This site on a DNA-binding HxlR family transcriptional regulator from Bacteroidota mixes greasy and charged surface. A binder has to cover exposed leucines and a tryptophan while accommodating the lysines, arginines and backbone polar groups around them, which are costly to strip of water.

The target sequence is: MKVIKDENLPDKEACAGSLKNVIDALYVLNGKWKLALILSLVQSSKRFNEIQQELTGISAKVLAKELKDLELNDFIKRNVYPTTPVSIIYEATGYSRTLKNVLGELSAWGEQHREKVKQSMRKQS

The starting design, a three-helix minibinder of 63 residues, is: GWIAEALRSGELTKEQLRDAAAVILRLRRADNEEDVRSGEISREEAEGIEATLRNLFDSLLNQ

Structure prediction before any mutation:
């Protein structure tokens, strides 16, 4: 029988799952172009060439790869319209709203840290 | 987009977005500088990536 306290120390499976969640959240922040792509498409849906023009310096090969990766992770959606010729429009999904929580938590943590530093400085003065 | 909605509703303030942007841009710069040092990207590519992201954040903050 494993002796792991639920409140203080998660079991090995729960710990591995939490790390995977953190790694997944950091995936977008660590990518060279991933966050920029999401922010661009949150502003408006766009065609491939429009995205490439906005993201100065991205190659078509890298852009195609990053869009495919973001689609697989449900951050963006590729819409195919039956026009002549076929129209392909990229847009941010509703799932991309989960980044709001990340932005908010980063700001909250930064505020807590600034307050701790201010308190330390007052004690030294 | 949803960022604009969050800013209007107060679920996200401009100050919060600005703070997050500053952190994200610092992290991006640090990674890019390491990648330039290793030769993975050029300095021009690193500057383009950073400038693009900064411009997108500025656009959202000036809505």
């Amino acid at each position: 029988m494993k002796v792991i306290k639920d409140e203080n120390l998660p079991d090995k499976e729960a710990c591995a799952g939490s790390l995977k969640n953190v790694i997944d959240a950091l995936y977008v922040l660590n990518g060279k172009w991933k966050l920029a792509l999401i922010l661009s498409l949150v502003q408006s849906s766009k065609r491939f060439n429009e995205i490439q023009q906005e993201l100065t310096g991205i190659s078509a090969k890298v852009l195609a790869k990053e869009l495919k990766d973001l689609e697989l992770n449900d951050f963006i959606k590729r819409n195919v319209y039956p026009t002549t010729p076929v129209s392909i429009i990229y847009e941010a999904t509703g799932y991309s709203r989960t980044l709001k929580n990340v932005l908010g938590e980063l700001s909250a943590w930064g505020e807590q840290h600034r307050e701790k530093v201010k308190q330390s400085m007052r004690k030294q003065s | 987009g949803w960022i604009a909605e969050a800013l209007r509703s107060g679920e996200l303030t401009k100050e919060q977005l600005r703070d997050a942007a500053a952190v994200i841009l610092r992290l991006r710069r640090a990674d890019n500088e390491e990648d330039v040092r290793s030769g993975e990207i050029s300095r021009e590519e690193a500057e383009g990536i950073e400038a693009t992201l900064r411009n997108l954040f500025d656009s959202l903050l000036n809505q």

Every gain, loss or lack of change described here, like every structure, is computed rather than measured. Each trial alters the template, meaning the best design so far. Residues belong to the binder unless identified as the target's.

Trial 1 combines L12V, D31G and L56W, and the predicted effect is strongly negative. In the template, L56 on helix 3 rests against target A36, L39 and S40, while L12 and D31 only graze the site. The variant cannot be placed reliably. Tryptophan may be too bulky here, and glycine may loosen helix 2.

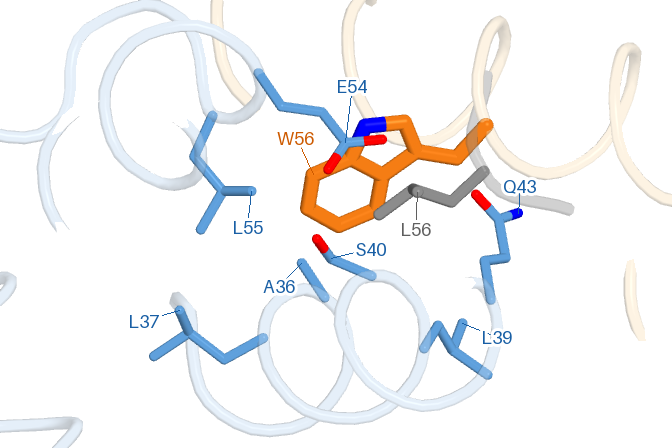
L56W is overlaid on the template's pose near target A36, L39 and S40, with the old side chain gray, the new one orange and target residues blue. Throughout, dashed lines are the polar contacts of just the one model drawn; the text counts only contacts that most of the models share.

In trial 2, N32F, L53A and L56F are predicted to destabilize the complex severely. N32 is peripheral, but L53 covers target L35 and A36, beside the L56 patch. No dependable binding mode emerges, perhaps because alanine leaves a hollow while phenylalanine crowds the adjoining surface.

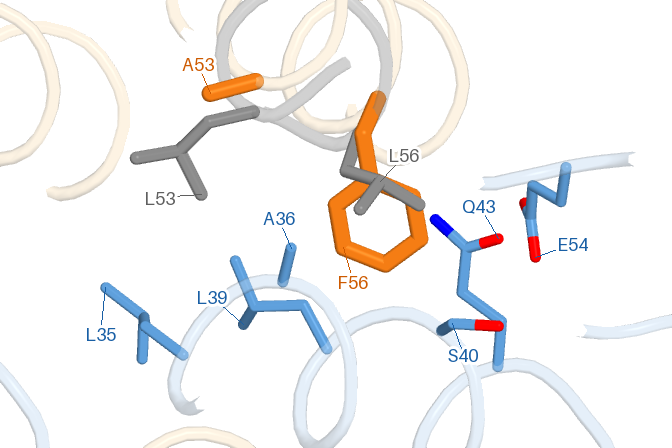
L56F and L53A are overlaid on the template's pose near target L35, A36 and L39.

Trial 3 pairs L17S with R28K and is expected to reduce affinity sharply. L17 brushes target L103, and R28 hydrogen-bonds to the backbone of target L29 and N30. The variant's placement is uncertain. Serine may remove hydrophobic support for helix 2.

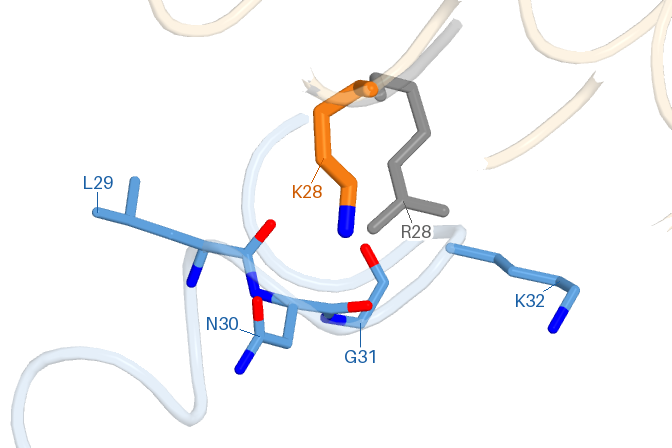
R28K is overlaid on the template's pose beside target L29 through K32.

Trial 4 tries R28K with L60F, which together are predicted to boost binding greatly. Lysine bonds to the backbone of target L29 and G31, giving up arginine's contacts with target N30 and K32. Phenylalanine keeps leucine's contact with target Q43 and also reaches target L39, plausibly burying more nonpolar surface. Neither mutation is isolated, but L17S now looks the likelier culprit in trial 3. This variant becomes the template.

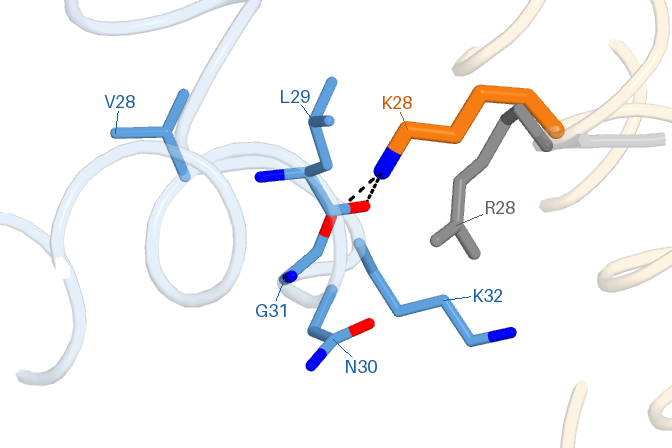
R28K is shown with target L29, N30, G31 and K32.

For trial 5, with D19N, D31Q and T52S, the predicted effect is positive. N19 stays against target S107 but hydrogen-bonds to target R114 instead. Q31 reaches the backbone of target L29, where the shorter aspartate has no lasting contact. S52 preserves threonine's contacts with target L55 and T56, and G1 gains a backbone bond to target V42. The added hydrogen bonds may explain the gain, and all three mutations carry forward.

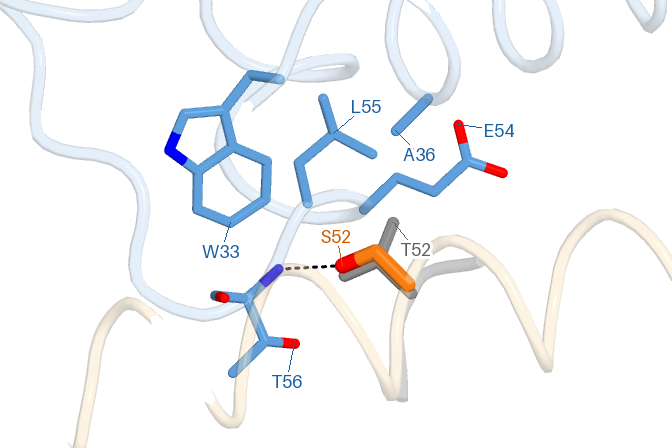
T52S is shown with target W33, L55 and T56.

Trial 6 introduces A6V and G48V and is predicted to diminish binding substantially. A6 has no persistent target contact, and G48 just skims target W33 and T56. With the variant's position unresolved, the contacts explain little, though branched valines could crowd the fold or the interface.

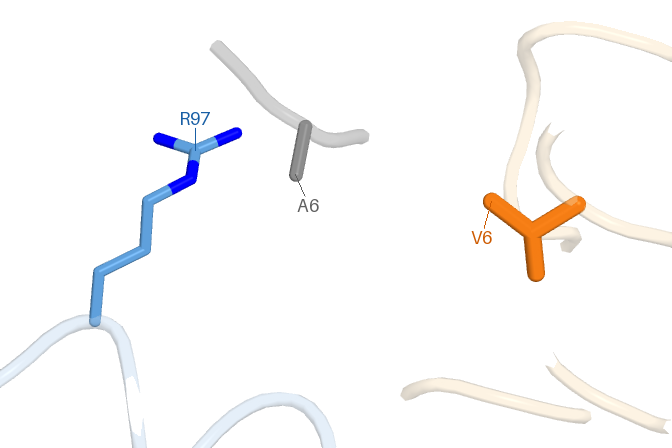
A6V is overlaid on the template's pose near target R97.

E45Q and L53F, in trial 7, are expected to reduce affinity greatly. E45 hydrogen-bonds to target W33, and L53 sits on target L35 and A36. The new complex is too uncertain to interpret. Both smaller and larger replacements for L53 appear in losing variants, suggesting a close fit, although neither is tested alone.

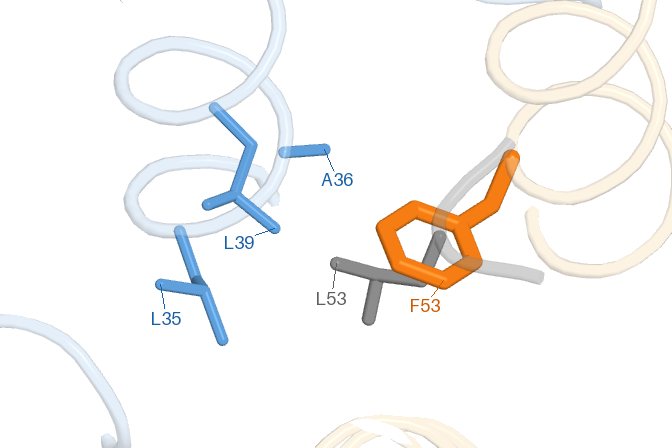
L53F is overlaid on the template's pose near target L35, A36 and L39.

Trial 8 makes G1Q and N19R, with a strongly negative predicted effect. Q1 retains the backbone bond to target V42. R19 trades the hydrogen bond with target R114 for a salt bridge with target E111. These contacts do not explain the loss, though placing a positive charge near target R114 may be costly.

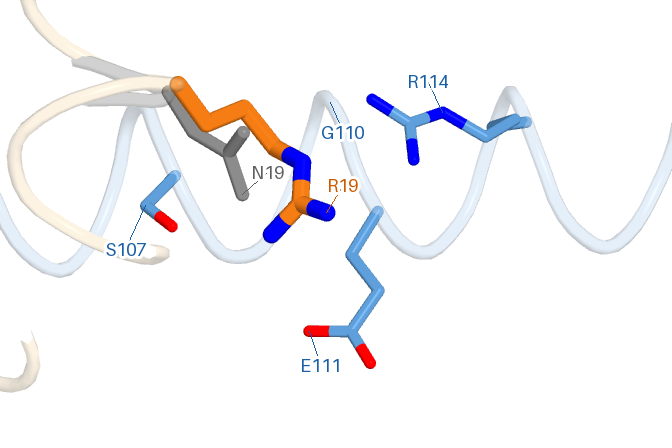
N19R is shown with target S107, E111 and R114.

In trial 9, Q16E and F60P are predicted to destabilize the complex markedly. Q16 lies against target S107, and F60 covers target L39 and Q43. The new contacts cannot be assigned with confidence. Proline removes the aromatic ring and probably disrupts the end of helix 3.

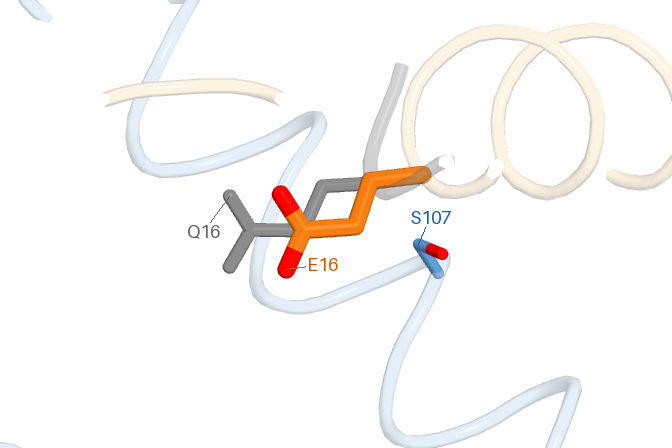
Q16E is shown with target S107.

Trial 10 brings together N19D, V23I and F60M and is predicted to diminish binding. D19 forms a hydrogen bond with target S107 and a salt bridge with target R114. I23 meets target L106 more fully than valine, M60 keeps phenylalanine's partners, and G1 adds a backbone bond to target Q43. The richer contacts leave the decline unexplained, though flexible methionine may fit less snugly than a ring.

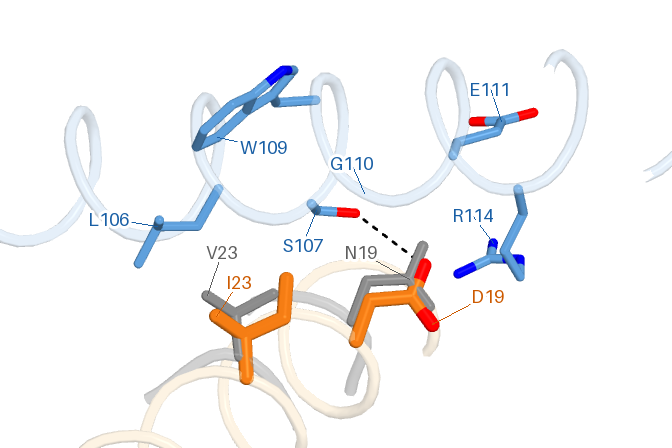
N19D and V23I are shown with target L106, S107 and R114.

With E11I and Q31L, trial 11 is expected to reduce affinity. I11 still touches target K100 but loses glutamate's salt bridges to target R97 and K100. L31 cannot supply glutamine's hydrogen bond to the target backbone. Both positions seem better served by polar groups.

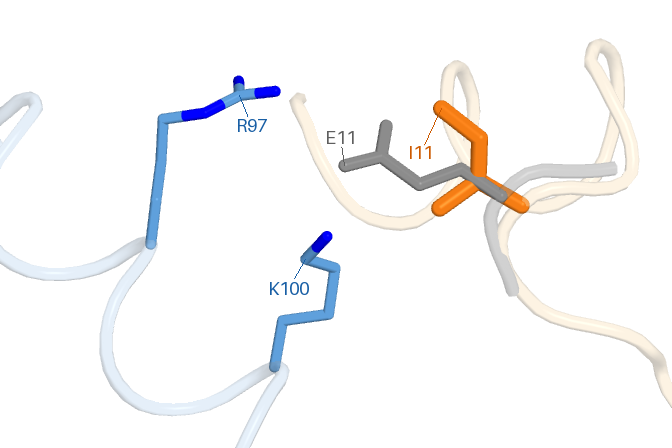
E11I is shown with target R97 and K100.

Trial 12 combines N19W with the reversions K28R and S52T, and its predicted effect is strongly negative. W19 lies on target S107 and G110 without bonding to target R114. R28 adds a bond to the backbone of target N30, T52 keeps serine's contacts, and E11 loses its bridge to target R97. Bulk at position 19 is a plausible cause, but either reversion may contribute.

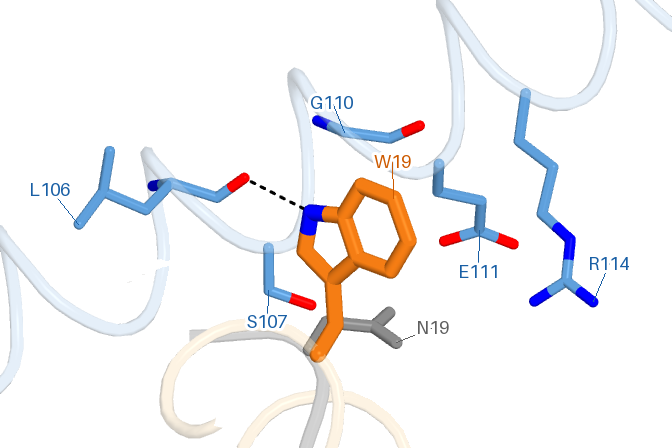
N19W is shown with target S107, G110 and R114.

In trial 13, E34R and D35I are predicted to stabilize the complex. Position 34 has no stable target contact before or after. D35, salt-bridged to target K32 in the starting design, hardly reaches it in the template. Isoleucine nestles against that lysine, presumably along its hydrocarbon stem, and Q31 gains a bond to the backbone of target N30. R34 could help indirectly, and both mutations join the template.

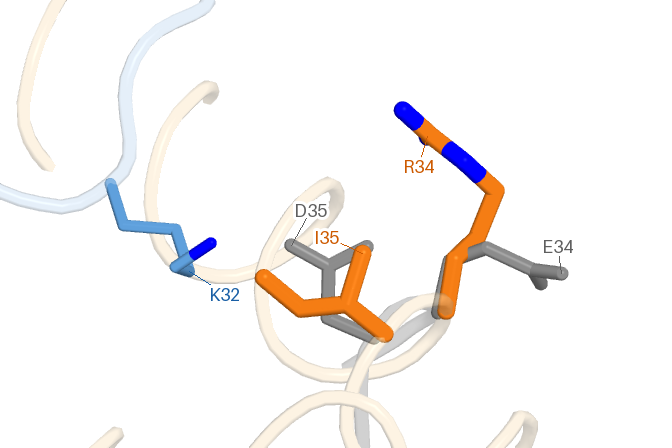
D35I and E34R are shown with target K32.

Trial 14 applies N19Q and A20G and is predicted to diminish binding sharply. N19 touches target S107, and A20 meets target L103. The variant finds no convincing placement. Glycine removes a contacting methyl group and may weaken helix 2, while glutamine may be too long.

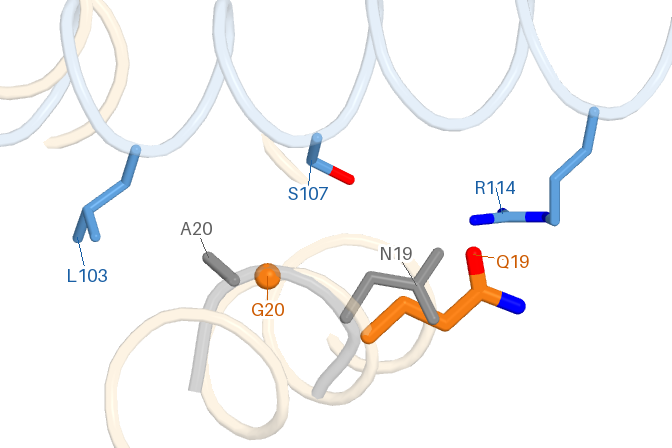
N19Q and A20G are overlaid on the template's pose near target L103 and S107.

W2T and R43E make up trial 15, which is expected to reduce affinity substantially. W2 lies among target V42, S96, R97, L99 and K100 and hydrogen-bonds to that serine. Threonine keeps none of this, and E5 loses its bridge to target R97. New contacts from E40 to target K32 and from F60 to target V42 apparently cannot compensate. Position 43 stays off the interface, so losing tryptophan is the likelier cause.

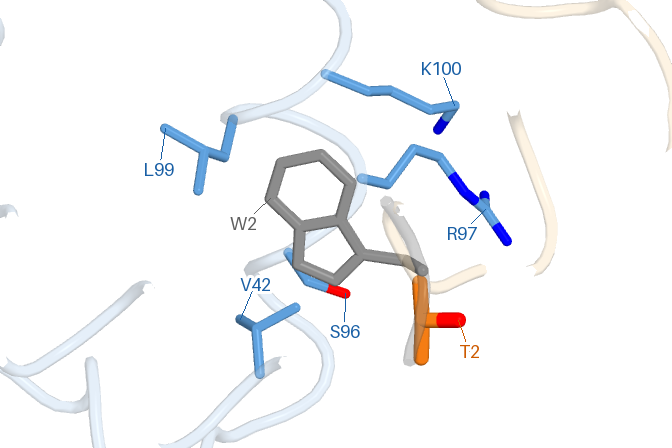
W2T is shown with target V42, S96, R97, L99 and K100.

For E11Y and I49L in trial 16, the predicted effect is strongly negative. Tyrosine lacks the charge that pairs E11 with target R97 and K100, and leucine reshapes a side chain lying against target K32 and W33. Either could matter, and the modelled complex is too doubtful to say which.

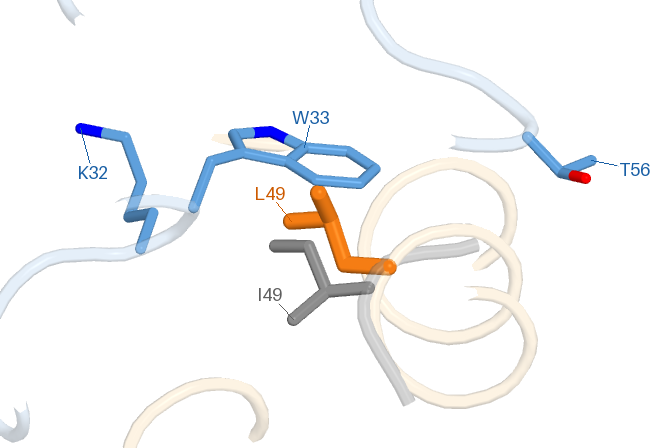
I49L is overlaid on the template's pose near target K32 and W33.

Trial 17 tests L17R and I35Y, which are predicted to destabilize the complex greatly. No trustworthy arrangement results. Arginine puts a charge where leucine lightly touches target L103 and may support the fold, while tyrosine may be too large for isoleucine's place beside target K32.

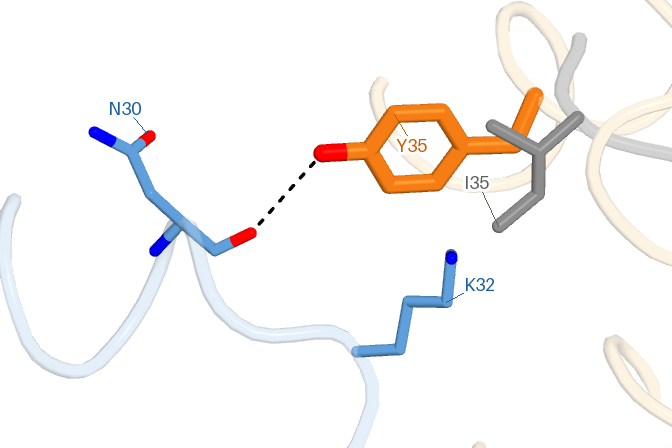
I35Y is overlaid on the template's pose near target N30 and K32.

The best design is the template from trial 13. Its mutations, D19N, R28K, D31Q, E34R, D35I, T52S and L60F, are together expected to enhance affinity greatly over the start, and its interface is modelled with confidence.

Its sequence is: GWIAEALRSGELTKEQLRNAAAVILRLKRAQNERIVRSGEISREEAEGIEASLRNLFDSFLNQ

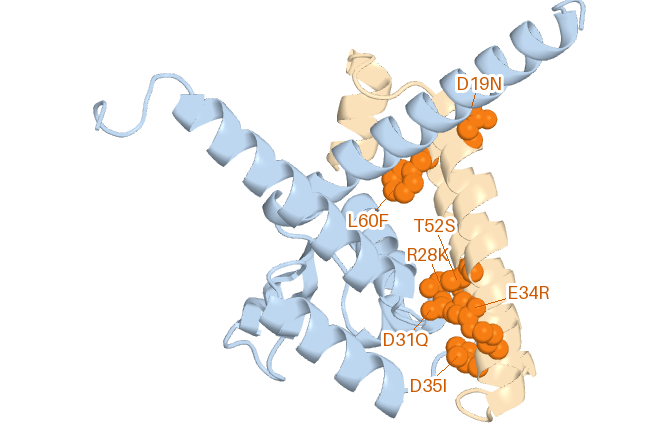
The final complex is shown with the target pale blue, the binder pale orange and side chains that differ from the start as orange spheres.

The predictions favor a closely fitted hydrophobic interface: tryptophan at position 2 near target V42 and L99, alanine at 20 against target L103, leucines at 53 and 56 along target L35 to S40, and phenylalanine at 60 over target L39 and Q43. Around target K32 and W33, they favor isoleucines at 35 and 49 with glutamate at 45. The preferred polar contacts are lysine at 28 and glutamine at 31 for the backbone of target L29 to G31, glutamate at 11 for target R97 and K100, and a compact asparagine at 19 beside target S107.

Because every trial combines mutations, these preferences are inferences. The predictions argue against bulky residues at 19 and 56, resizing L53, shrinking W2, making L17 polar, neutralizing E11, and introducing glycine or proline into the helices. An extra salt bridge or hydrogen bond does not by itself ensure better predicted binding.